# Substitutions in a minibinder against an alphaproteobacterial metal-binding protein

The target is a metal-binding protein from Alphaproteobacteria: MISRPPLTRRTLLAGLGSLVAVVPLRAAAGSLPRVAVTKDPNCGCCEAWVAHLRTAGFPVAVTTGPVAPLKATLGVPRALASCHTAQVGGYVIEGHVPAEAITRLLTEKPAATGLAVPGMPIGSPGMEVEGMDPDTYEVVLFGPAGTRTFARYRGATLL

The starting binder has 77 residues: MDEEFYRSLSALFERFKWQMEQNPPSEFERIKRETVELFDRMERRLYRERGERFTEEEFREFDQLIKLMKEYVRAQQ

Predicted starting complex, target first:
């Protein structure tokens, strides 16, 4: 009969719903920043990557134009270059970067220029090839301080 | 038409074109060999699934497409 457990939570409930924490849980679906993509005119895998970002909820604006001069202007190292270059939230996104990695980048906000997936790894977003083993690839964080691995993937699977 | 199979072929072909643009001529024979091998794997899958996944019309179209893509790849300098 001495089962009088502490009821700390109930004491808190005696307060009024001061928990009107209007939690803007990012409920505004359009709160993701716009991704500005520059690609060559007839890049189908670039279009597939754009579709991947849109499915993840990013608004995307696409411009066709000379990608190589843009990479130089934005500070993309040649060793990290890919078939398209994008910008989002003040970061450069080079190549077939998974939307999940972009979301993490925008949450963590590291001091860097951006993320890159060099080349066109088989199985990266927009580069899916049915019936082939996907590549293992790195998402590279790059900037004036150098490079480091931000994430590793095998196809769509974070490792 | 089987869109997923077509997209796979297209992705390999676009990857080949990117690789040739970004690499010096000393790498071209390697890139061409590796790309043809990837198309050979797609071709083997096409033949294995003939009459099940692919109608006879789809089979002929994809068979011709793969052959043309391999010919294009082999011809690059």
């Amino acid at each position: 009969m001495i089962s009088r457990p502490p009821l700390t939570r109930r004491t808190l409930l005696a307060g009024l719903g001061s928990l009107v924490a209007v939690v803007p849980l990012r409920a505004a679906a359009g709160s993701l920043p716009r991704v500005a993509v520059t690609k060559d005119p007839n890049c189908g895998c670039c279009e597939a990557w754009v579709a991947h970002l849109r499915t993840a909820g990013f608004p995307v604006a696409v411009t066709t134009g000379p990608v190589a001069p843009l990479k130089a202007t934005l500070g993309v190292p040649r060793a990290l270059a890919s078939c398209h270059t994008a910008q989002v939230g003040g970061y450069v996104i080079e190549g077939h970067v998974p939307a999940e990695a972009i979301t993490r980048l925008l949450t963590e906000k590291p001091a860097a220029t951006g993320l890159a997936v060099p080349g066109m790894p088989i199985g990266s977003p927009g580069m899916e090839v049915e019936g082939m083993d996907p590549d293992t690839y790195e998402v590279v964080l790059f900037g004036p301080a150098g490079t480091r691995t931000f994430a590793r993937y095998r196809g769509a699977t974070l490792l | 038409m089987d869109e997923e199979f077509y997209r796979s072929l297209s992705a390999l072909f676009e990857r080949f074109k990117w690789q040739m643009e970004q690499n010096p001529p000393s790498e071209f024979e390697r890139i061409k060999r590796e790309t043809v091998e990837l198309f050979d794997r797609m071709e083997r899958r096409l033949y294995r699934e003939r009459g099940e996944r692919f109608t006879e019309e789809e089979f002929r179209e994809f068979d011709q497409l793969i052959k043309l893509m391999k010919e294009y790849v082999r011809a690059q300098q």

All structures and outcomes here are computed predictions for the interface, not measurements.

The target site consists mostly of loops. It offers hydrophobic side chains (Met120, Ile122, Met127, Val129, Met132), acidic ones (Glu128, Glu130), and smaller residues around Cys45 and Cys83. The binder meets it mainly with its first two helices. Each step modifies the best design so far, called the parent sequence. Substitutions are always in the binder, and only improvements are carried forward.

## Step 1: Arg15→Val

Binder Arg15, in the first helix, lies against target Met120, Ile122 and Met127 and hydrogen-bonds to the Met120 backbone. With valine, the binder ends up with worse predicted binding. Val15 only grazes these residues, probably for lack of reach, and its side chain cannot hydrogen-bond.

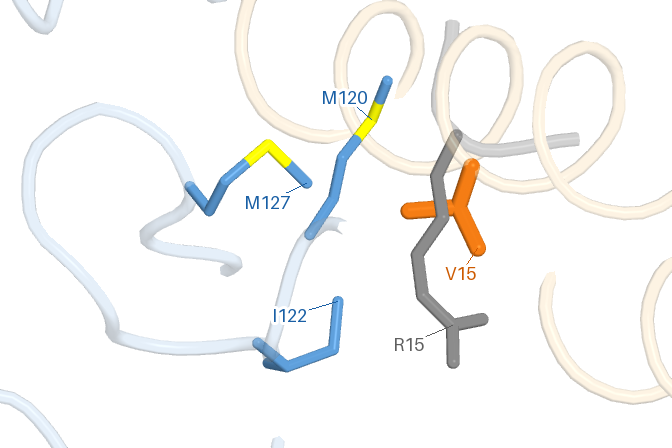
Arg15→Val beside target Met120, Ile122 and Met127, with the old side chain gray, the new one orange and target residues blue. Here and below, any dashes link polar atoms that lie close in one sampled model; the text counts only contacts that most of the models share.

## Step 2: Ala11→Phe + Leu12→Gln

In the binder's first helix, Ala11 touches target Met127 and Leu12 touches target Val129. The variant is predicted to associate far less readily than the parent sequence. No reliable bound arrangement emerges. Crowding at position 11 or lost hydrophobic contact at position 12 could be responsible.

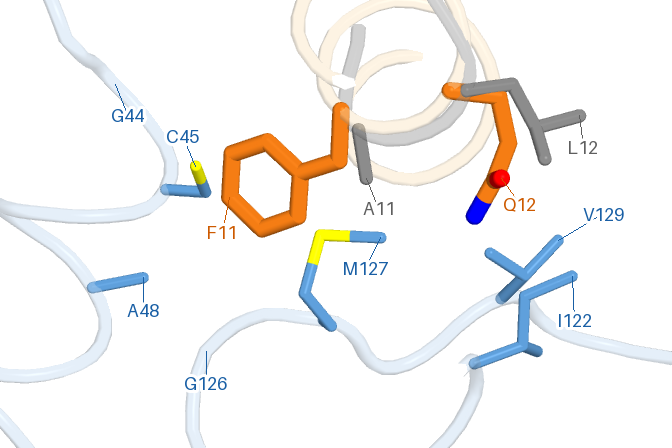
Ala11→Phe + Leu12→Gln laid onto the parent's pose, near target Cys45, Ile122, Met127 and Val129.

## Step 3: Leu12→Phe + Gln22→Asn

Binder Leu12 rests on target Val129, while Gln22, further along the same helix, has no lasting contact. The computed outcome is a large loss of engagement. The binder cannot be placed with confidence, so contacts offer no explanation, and neither substitution can be singled out.

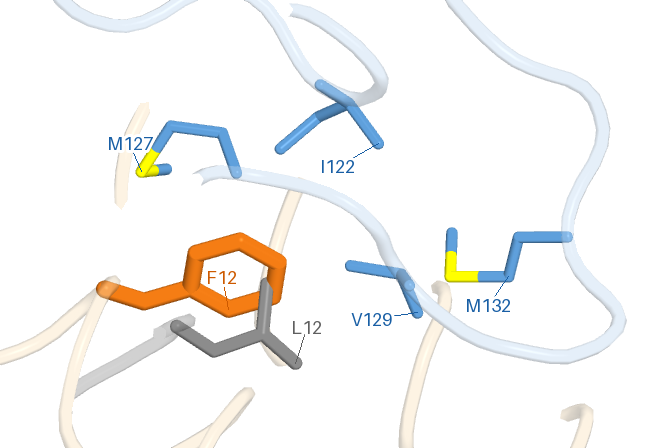
Leu12→Phe near target Ile122, Met127, Val129 and Met132.

## Step 4: Trp18→Phe

Trp18, in the binder's first helix, sits against target Ser82, Cys83 and Met120. In this variant, the modelled interaction is greatly strengthened. Phe18 keeps those partners and adds target Gly119, suggesting that the smaller ring fits more closely against these loops. Phe18 joins the parent sequence.

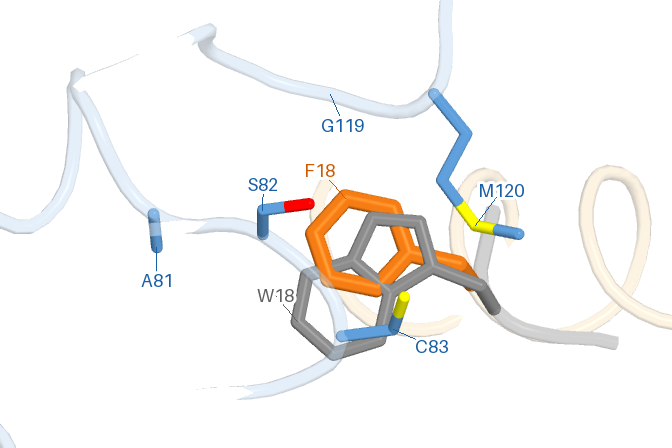
Trp18→Phe among target Ala81, Ser82, Cys83, Gly119 and Met120.

## Step 5: Ser8→Met

Binder Ser8, in the first helix, touches target Val129 and hydrogen-bonds to the backbone of target Glu130. With methionine, the binder is expected to bind worse. Met8 touches both residues but cannot make that bond. This apparently outweighs gains elsewhere, including a hydrogen bond from binder Arg7 to the target's Glu128 backbone.

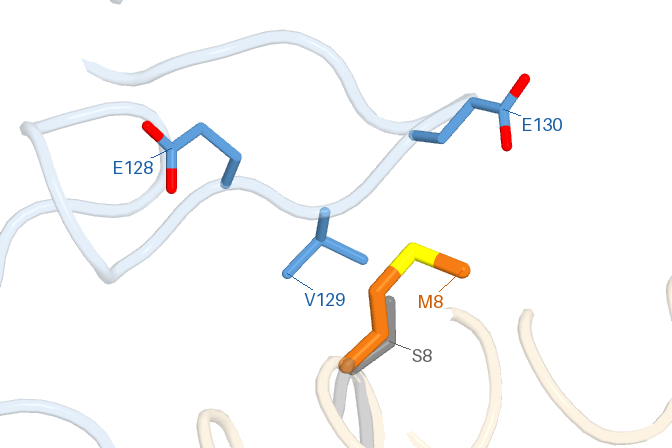
Ser8→Met beside target Glu128, Val129 and Glu130.

## Step 6: Ala11→Gln

Binder Ala11 presents a methyl group to target Met127. Predicted association is far weaker with glutamine. Gln11 keeps that contact and hydrogen-bonds to the target's Gly126 backbone, but binder Glu14 loses its bond to target Gly44 and its packing against target Cys45. The longer side chain may shift the helix.

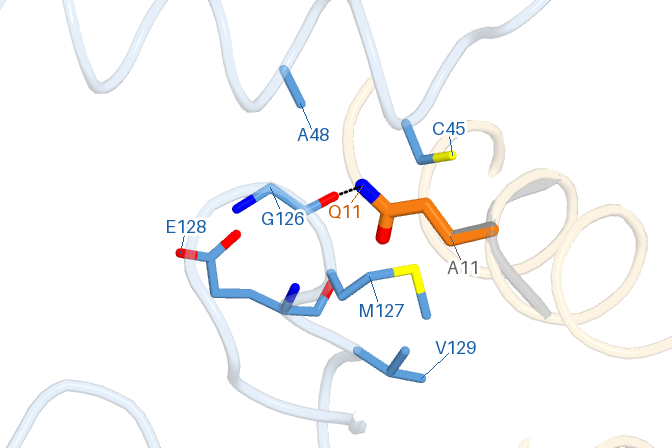
Ala11→Gln near target Cys45, Gly126 and Met127, with the old binder laid onto the new pose.

## Step 7: Leu12→Phe

In the current parent sequence, Leu12 contacts target Val129 and Met132. Phenylalanine alone brings a large predicted loss of engagement. The ring also reaches target Ile122, but binder Arg15 loses that residue and binder Phe18 loses target Gly119. The added bulk seems to unseat its neighbours, which may also have mattered in step 3.

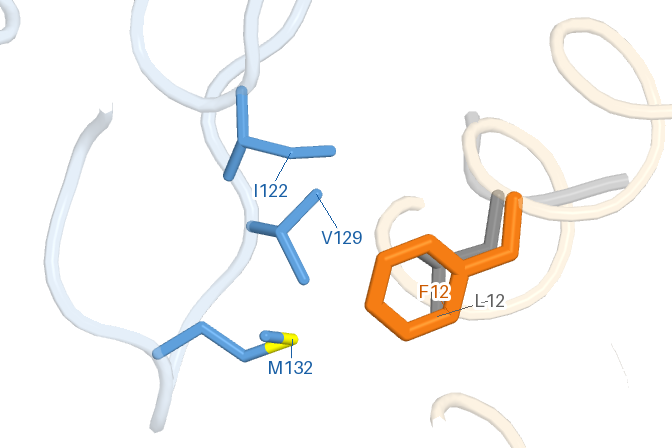
Leu12→Phe against target Ile122, Val129 and Met132.

## Step 8: Glu4→Arg

Glu4, early in the binder's first helix, touches target Glu130, bringing negative charges together. With arginine, the computed interaction is strengthened. Arg4 still touches that glutamate but forms no salt bridge, so relief of repulsion is the likely reason. Arg4 is carried forward alongside Phe18.

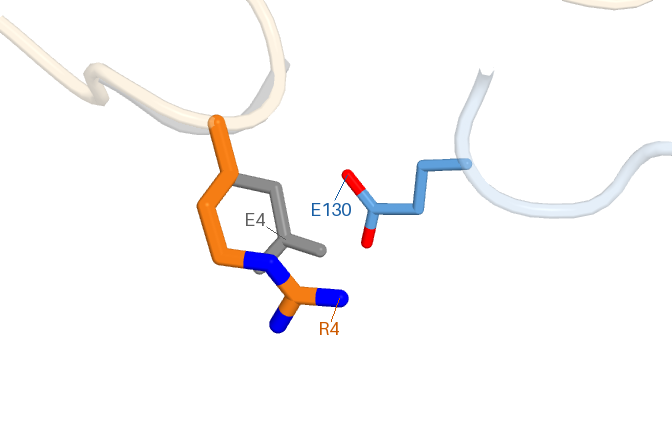
Glu4→Arg beside target Glu130.

## Step 9: Ala11→Lys

Binder Ala11 still rests against target Met127. With lysine, predicted binding ends up worse. Lys11 gains a salt bridge and a backbone hydrogen bond with target Glu128, yet binder Glu14 and Phe18 lose packing against target Cys45 and Ala81, respectively. As with glutamine, new polar contacts appear not to repay the disturbance along the helix.

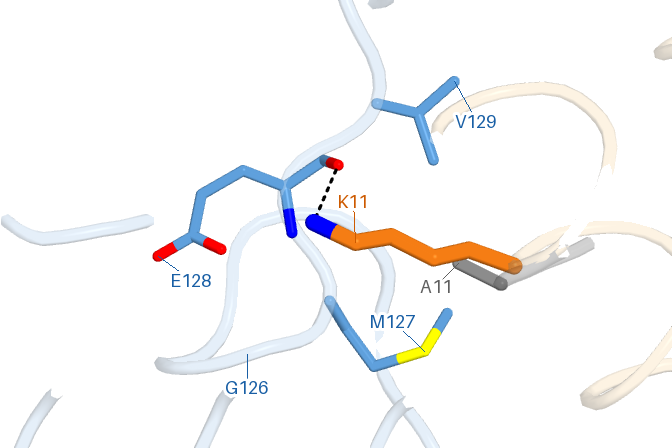
Ala11→Lys near target Gly126, Met127, Glu128 and Val129.

## Step 10: Arg15→Ile

Binder Arg15 spans target Met120, Ile122 and Met127 and bonds to the Met120 backbone. The isoleucine variant is expected to associate far less readily. Ile15 keeps the other two partners but loses Met120, and binder Phe18 loses target Cys83. Together with valine, this suggests that a short hydrophobic side chain cannot replace arginine's length and polar tip.

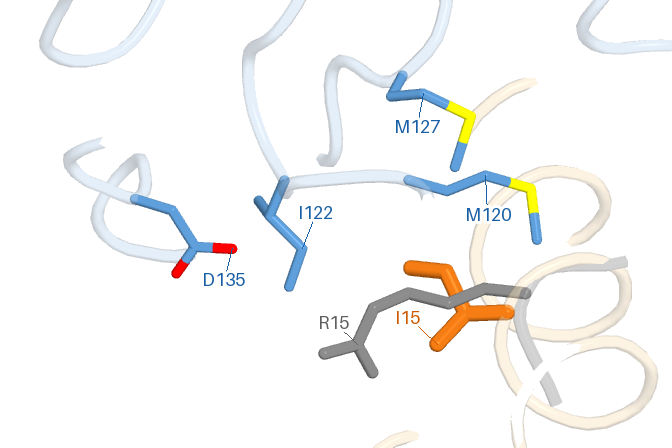
Arg15→Ile near target Met120, Ile122, Met127 and Asp135.

## Step 11: Glu21→Gln + Arg41→Met

Binder Glu21, in the first helix, only brushes target Arg78, while binder Arg41, in the second, leans on target Met132. The predicted outcome is essentially no change in engagement. Both contacts persist, so neither charge seems important here.

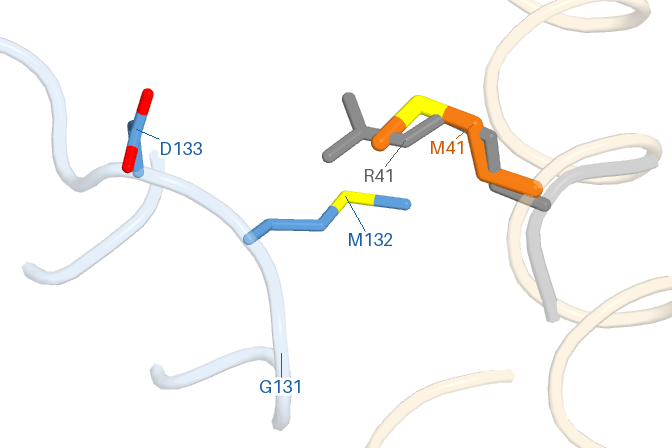
Arg41→Met beside target Gly131, Met132 and Asp133.

## Step 12: Arg45→Lys

Arg45, in the binder's second helix, lies against target Glu130 and forms a salt bridge with it. With lysine, the modelled interaction is roughly preserved. Lys45 keeps the contact without the bridge, so a nearby positive charge may be enough.

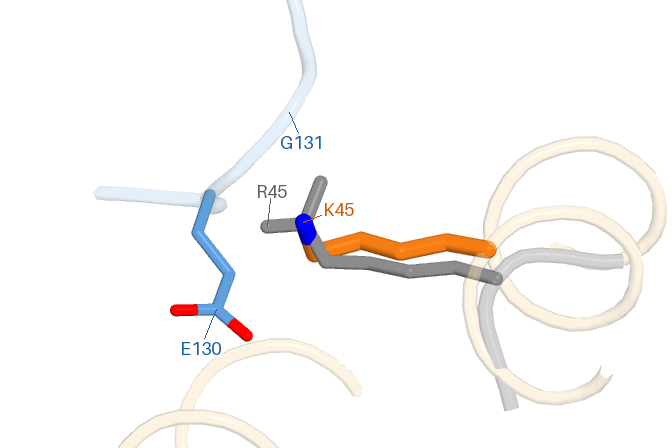
Arg45→Lys near target Glu130 and Gly131.

## Step 13: Leu38→Lys

Binder Leu38, in the second helix, touches target Met132. With lysine, the binder is predicted to bind about as well as before. Lys38 contacts target Ile122 and Met132, its hydrocarbon stem probably standing in for leucine.

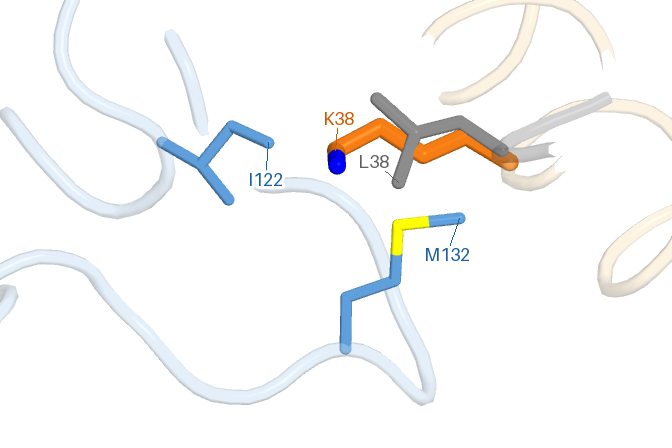
Leu38→Lys beside target Ile122 and Met132.

## Step 14: Phe18→Asn

Binder Phe18 nestles among target Ala81, Ser82, Cys83, Gly119 and Met120. The asparagine variant is computed to associate less readily than the parent sequence. Asn18 hydrogen-bonds to the target's Ala81 backbone but stays packed only against Met120. The bond probably cannot make up for the ring's broad contact.

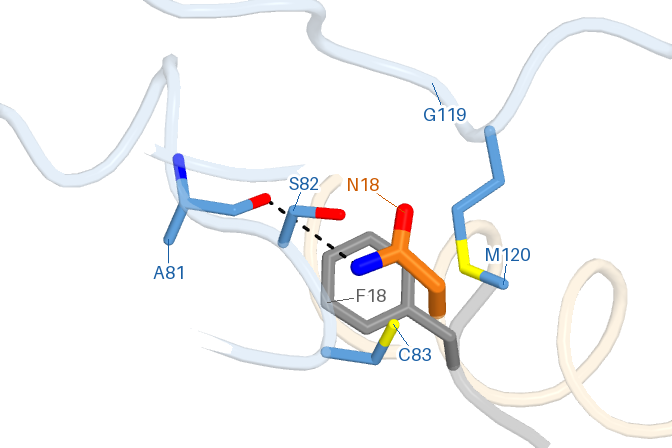
Phe18→Asn among target Ala81, Ser82, Cys83, Gly119 and Met120.

## Step 15: Phe18→Gln

The binder's Phe18 ring bridges the target loops carrying Cys83 and Met120. With glutamine, the predicted result is a large loss of engagement. Gln18 bonds to the target's Ala81 backbone and touches target Ser82 and Met120. Losing the ring is again the likely cost, though the contacts do not explain why glutamine fares worse than asparagine.

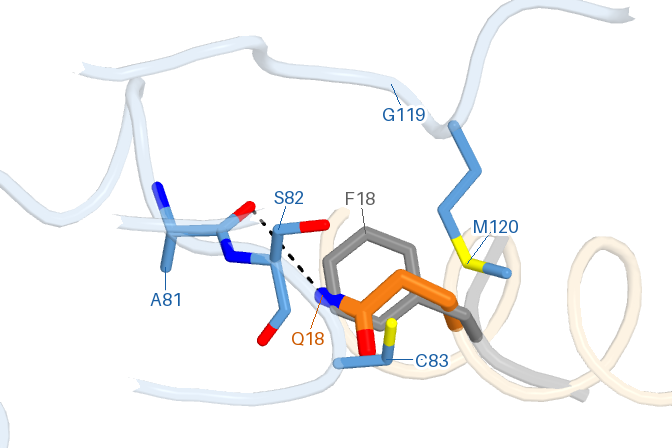
Phe18→Gln among target Ala81, Ser82, Cys83, Gly119 and Met120.

## Step 16: Arg41→Lys

Binder Arg41 rests on target Met132. In the lysine variant, the computed interaction is about the same. Lys41 holds that contact, as methionine did, suggesting that various long, flexible side chains serve here.

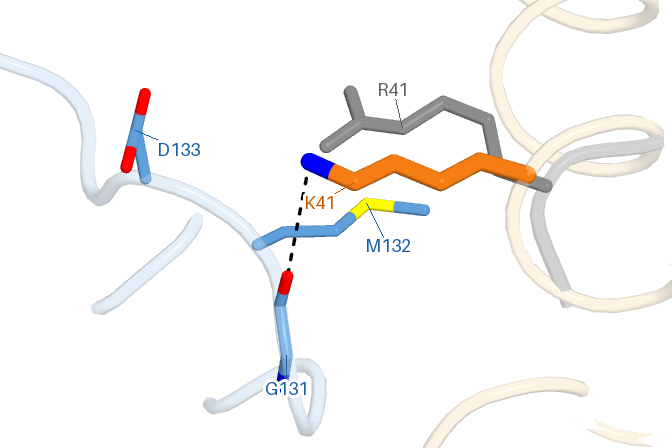
Arg41→Lys beside target Gly131, Met132 and Asp133.

## Step 17: Arg7→His + Glu49→Leu

Neither Arg7 in the binder's first helix nor Glu49 in its second touches the target consistently. With both replaced, the binder ends up with better predicted binding. His7 hydrogen-bonds to the target's Gly126 backbone, while Leu49 finds no steady partner. The backbone of binder Phe5 also gains a bond to target Glu130, and binder Arg45 reaches target Gly131. A closer grip on this loop may explain the gain, but neither substitution is tested alone. Both are kept.

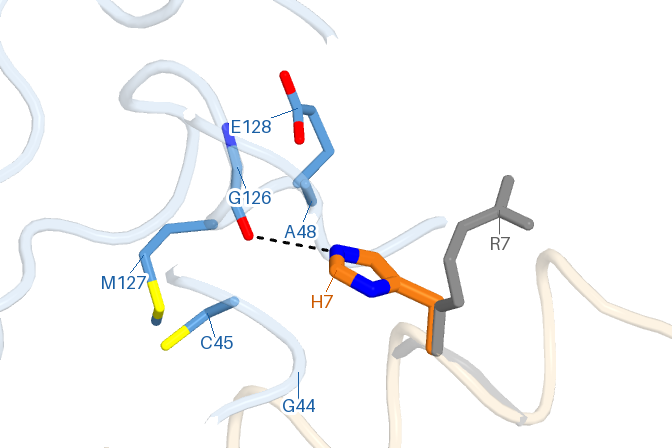
Arg7→His near target Cys45, Gly126, Met127 and Glu128.

## The resulting design

The best design carries Glu4→Arg + Arg7→His + Trp18→Phe + Glu49→Leu. Its interface is confidently modelled, and it is predicted to bind far better than the start.

Its sequence is: MDERFYHSLSALFERFKFQMEQNPPSEFERIKRETVELFDRMERRLYRLRGERFTEEEFREFDQLIKLMKEYVRAQQ

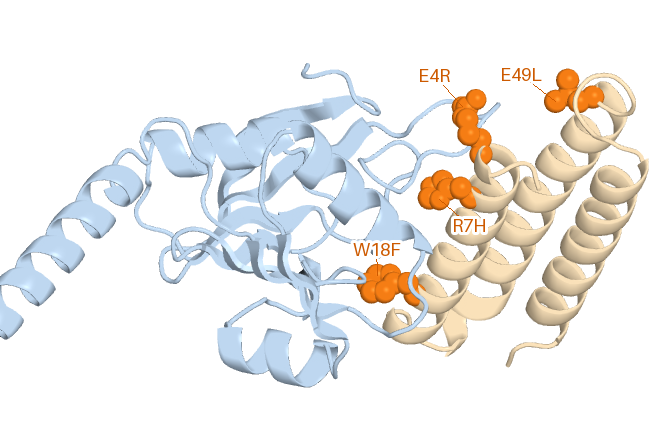
The whole final complex, with the target pale blue, the binder pale orange and side chains that differ from the start as orange spheres.

## What this target wants from a binder

The predictions favor an interface carried by the binder's first helix. Position 18 prefers phenylalanine to bulkier tryptophan or a polar amide. Position 15 prefers arginine, which crosses hydrophobic target residues and bonds to the backbone. The helix also does best with a small hydrogen-bonding serine at 8, alanine at 11 and leucine at 12, with Glu14 seated against target Gly44 and Cys45.

Near target Glu130, the predictions favor arginine over glutamate at binder position 4. Binder His7 and Leu49 are favored as a pair. The second helix is more tolerant, accepting lysine at 38, 41 or 45.

The changes to avoid are extra bulk at binder positions 8, 11 and 12, short branched residues at 15, and amides at 18. In these models, a new hydrogen bond or salt bridge does not pay when it costs the first helix its close fit.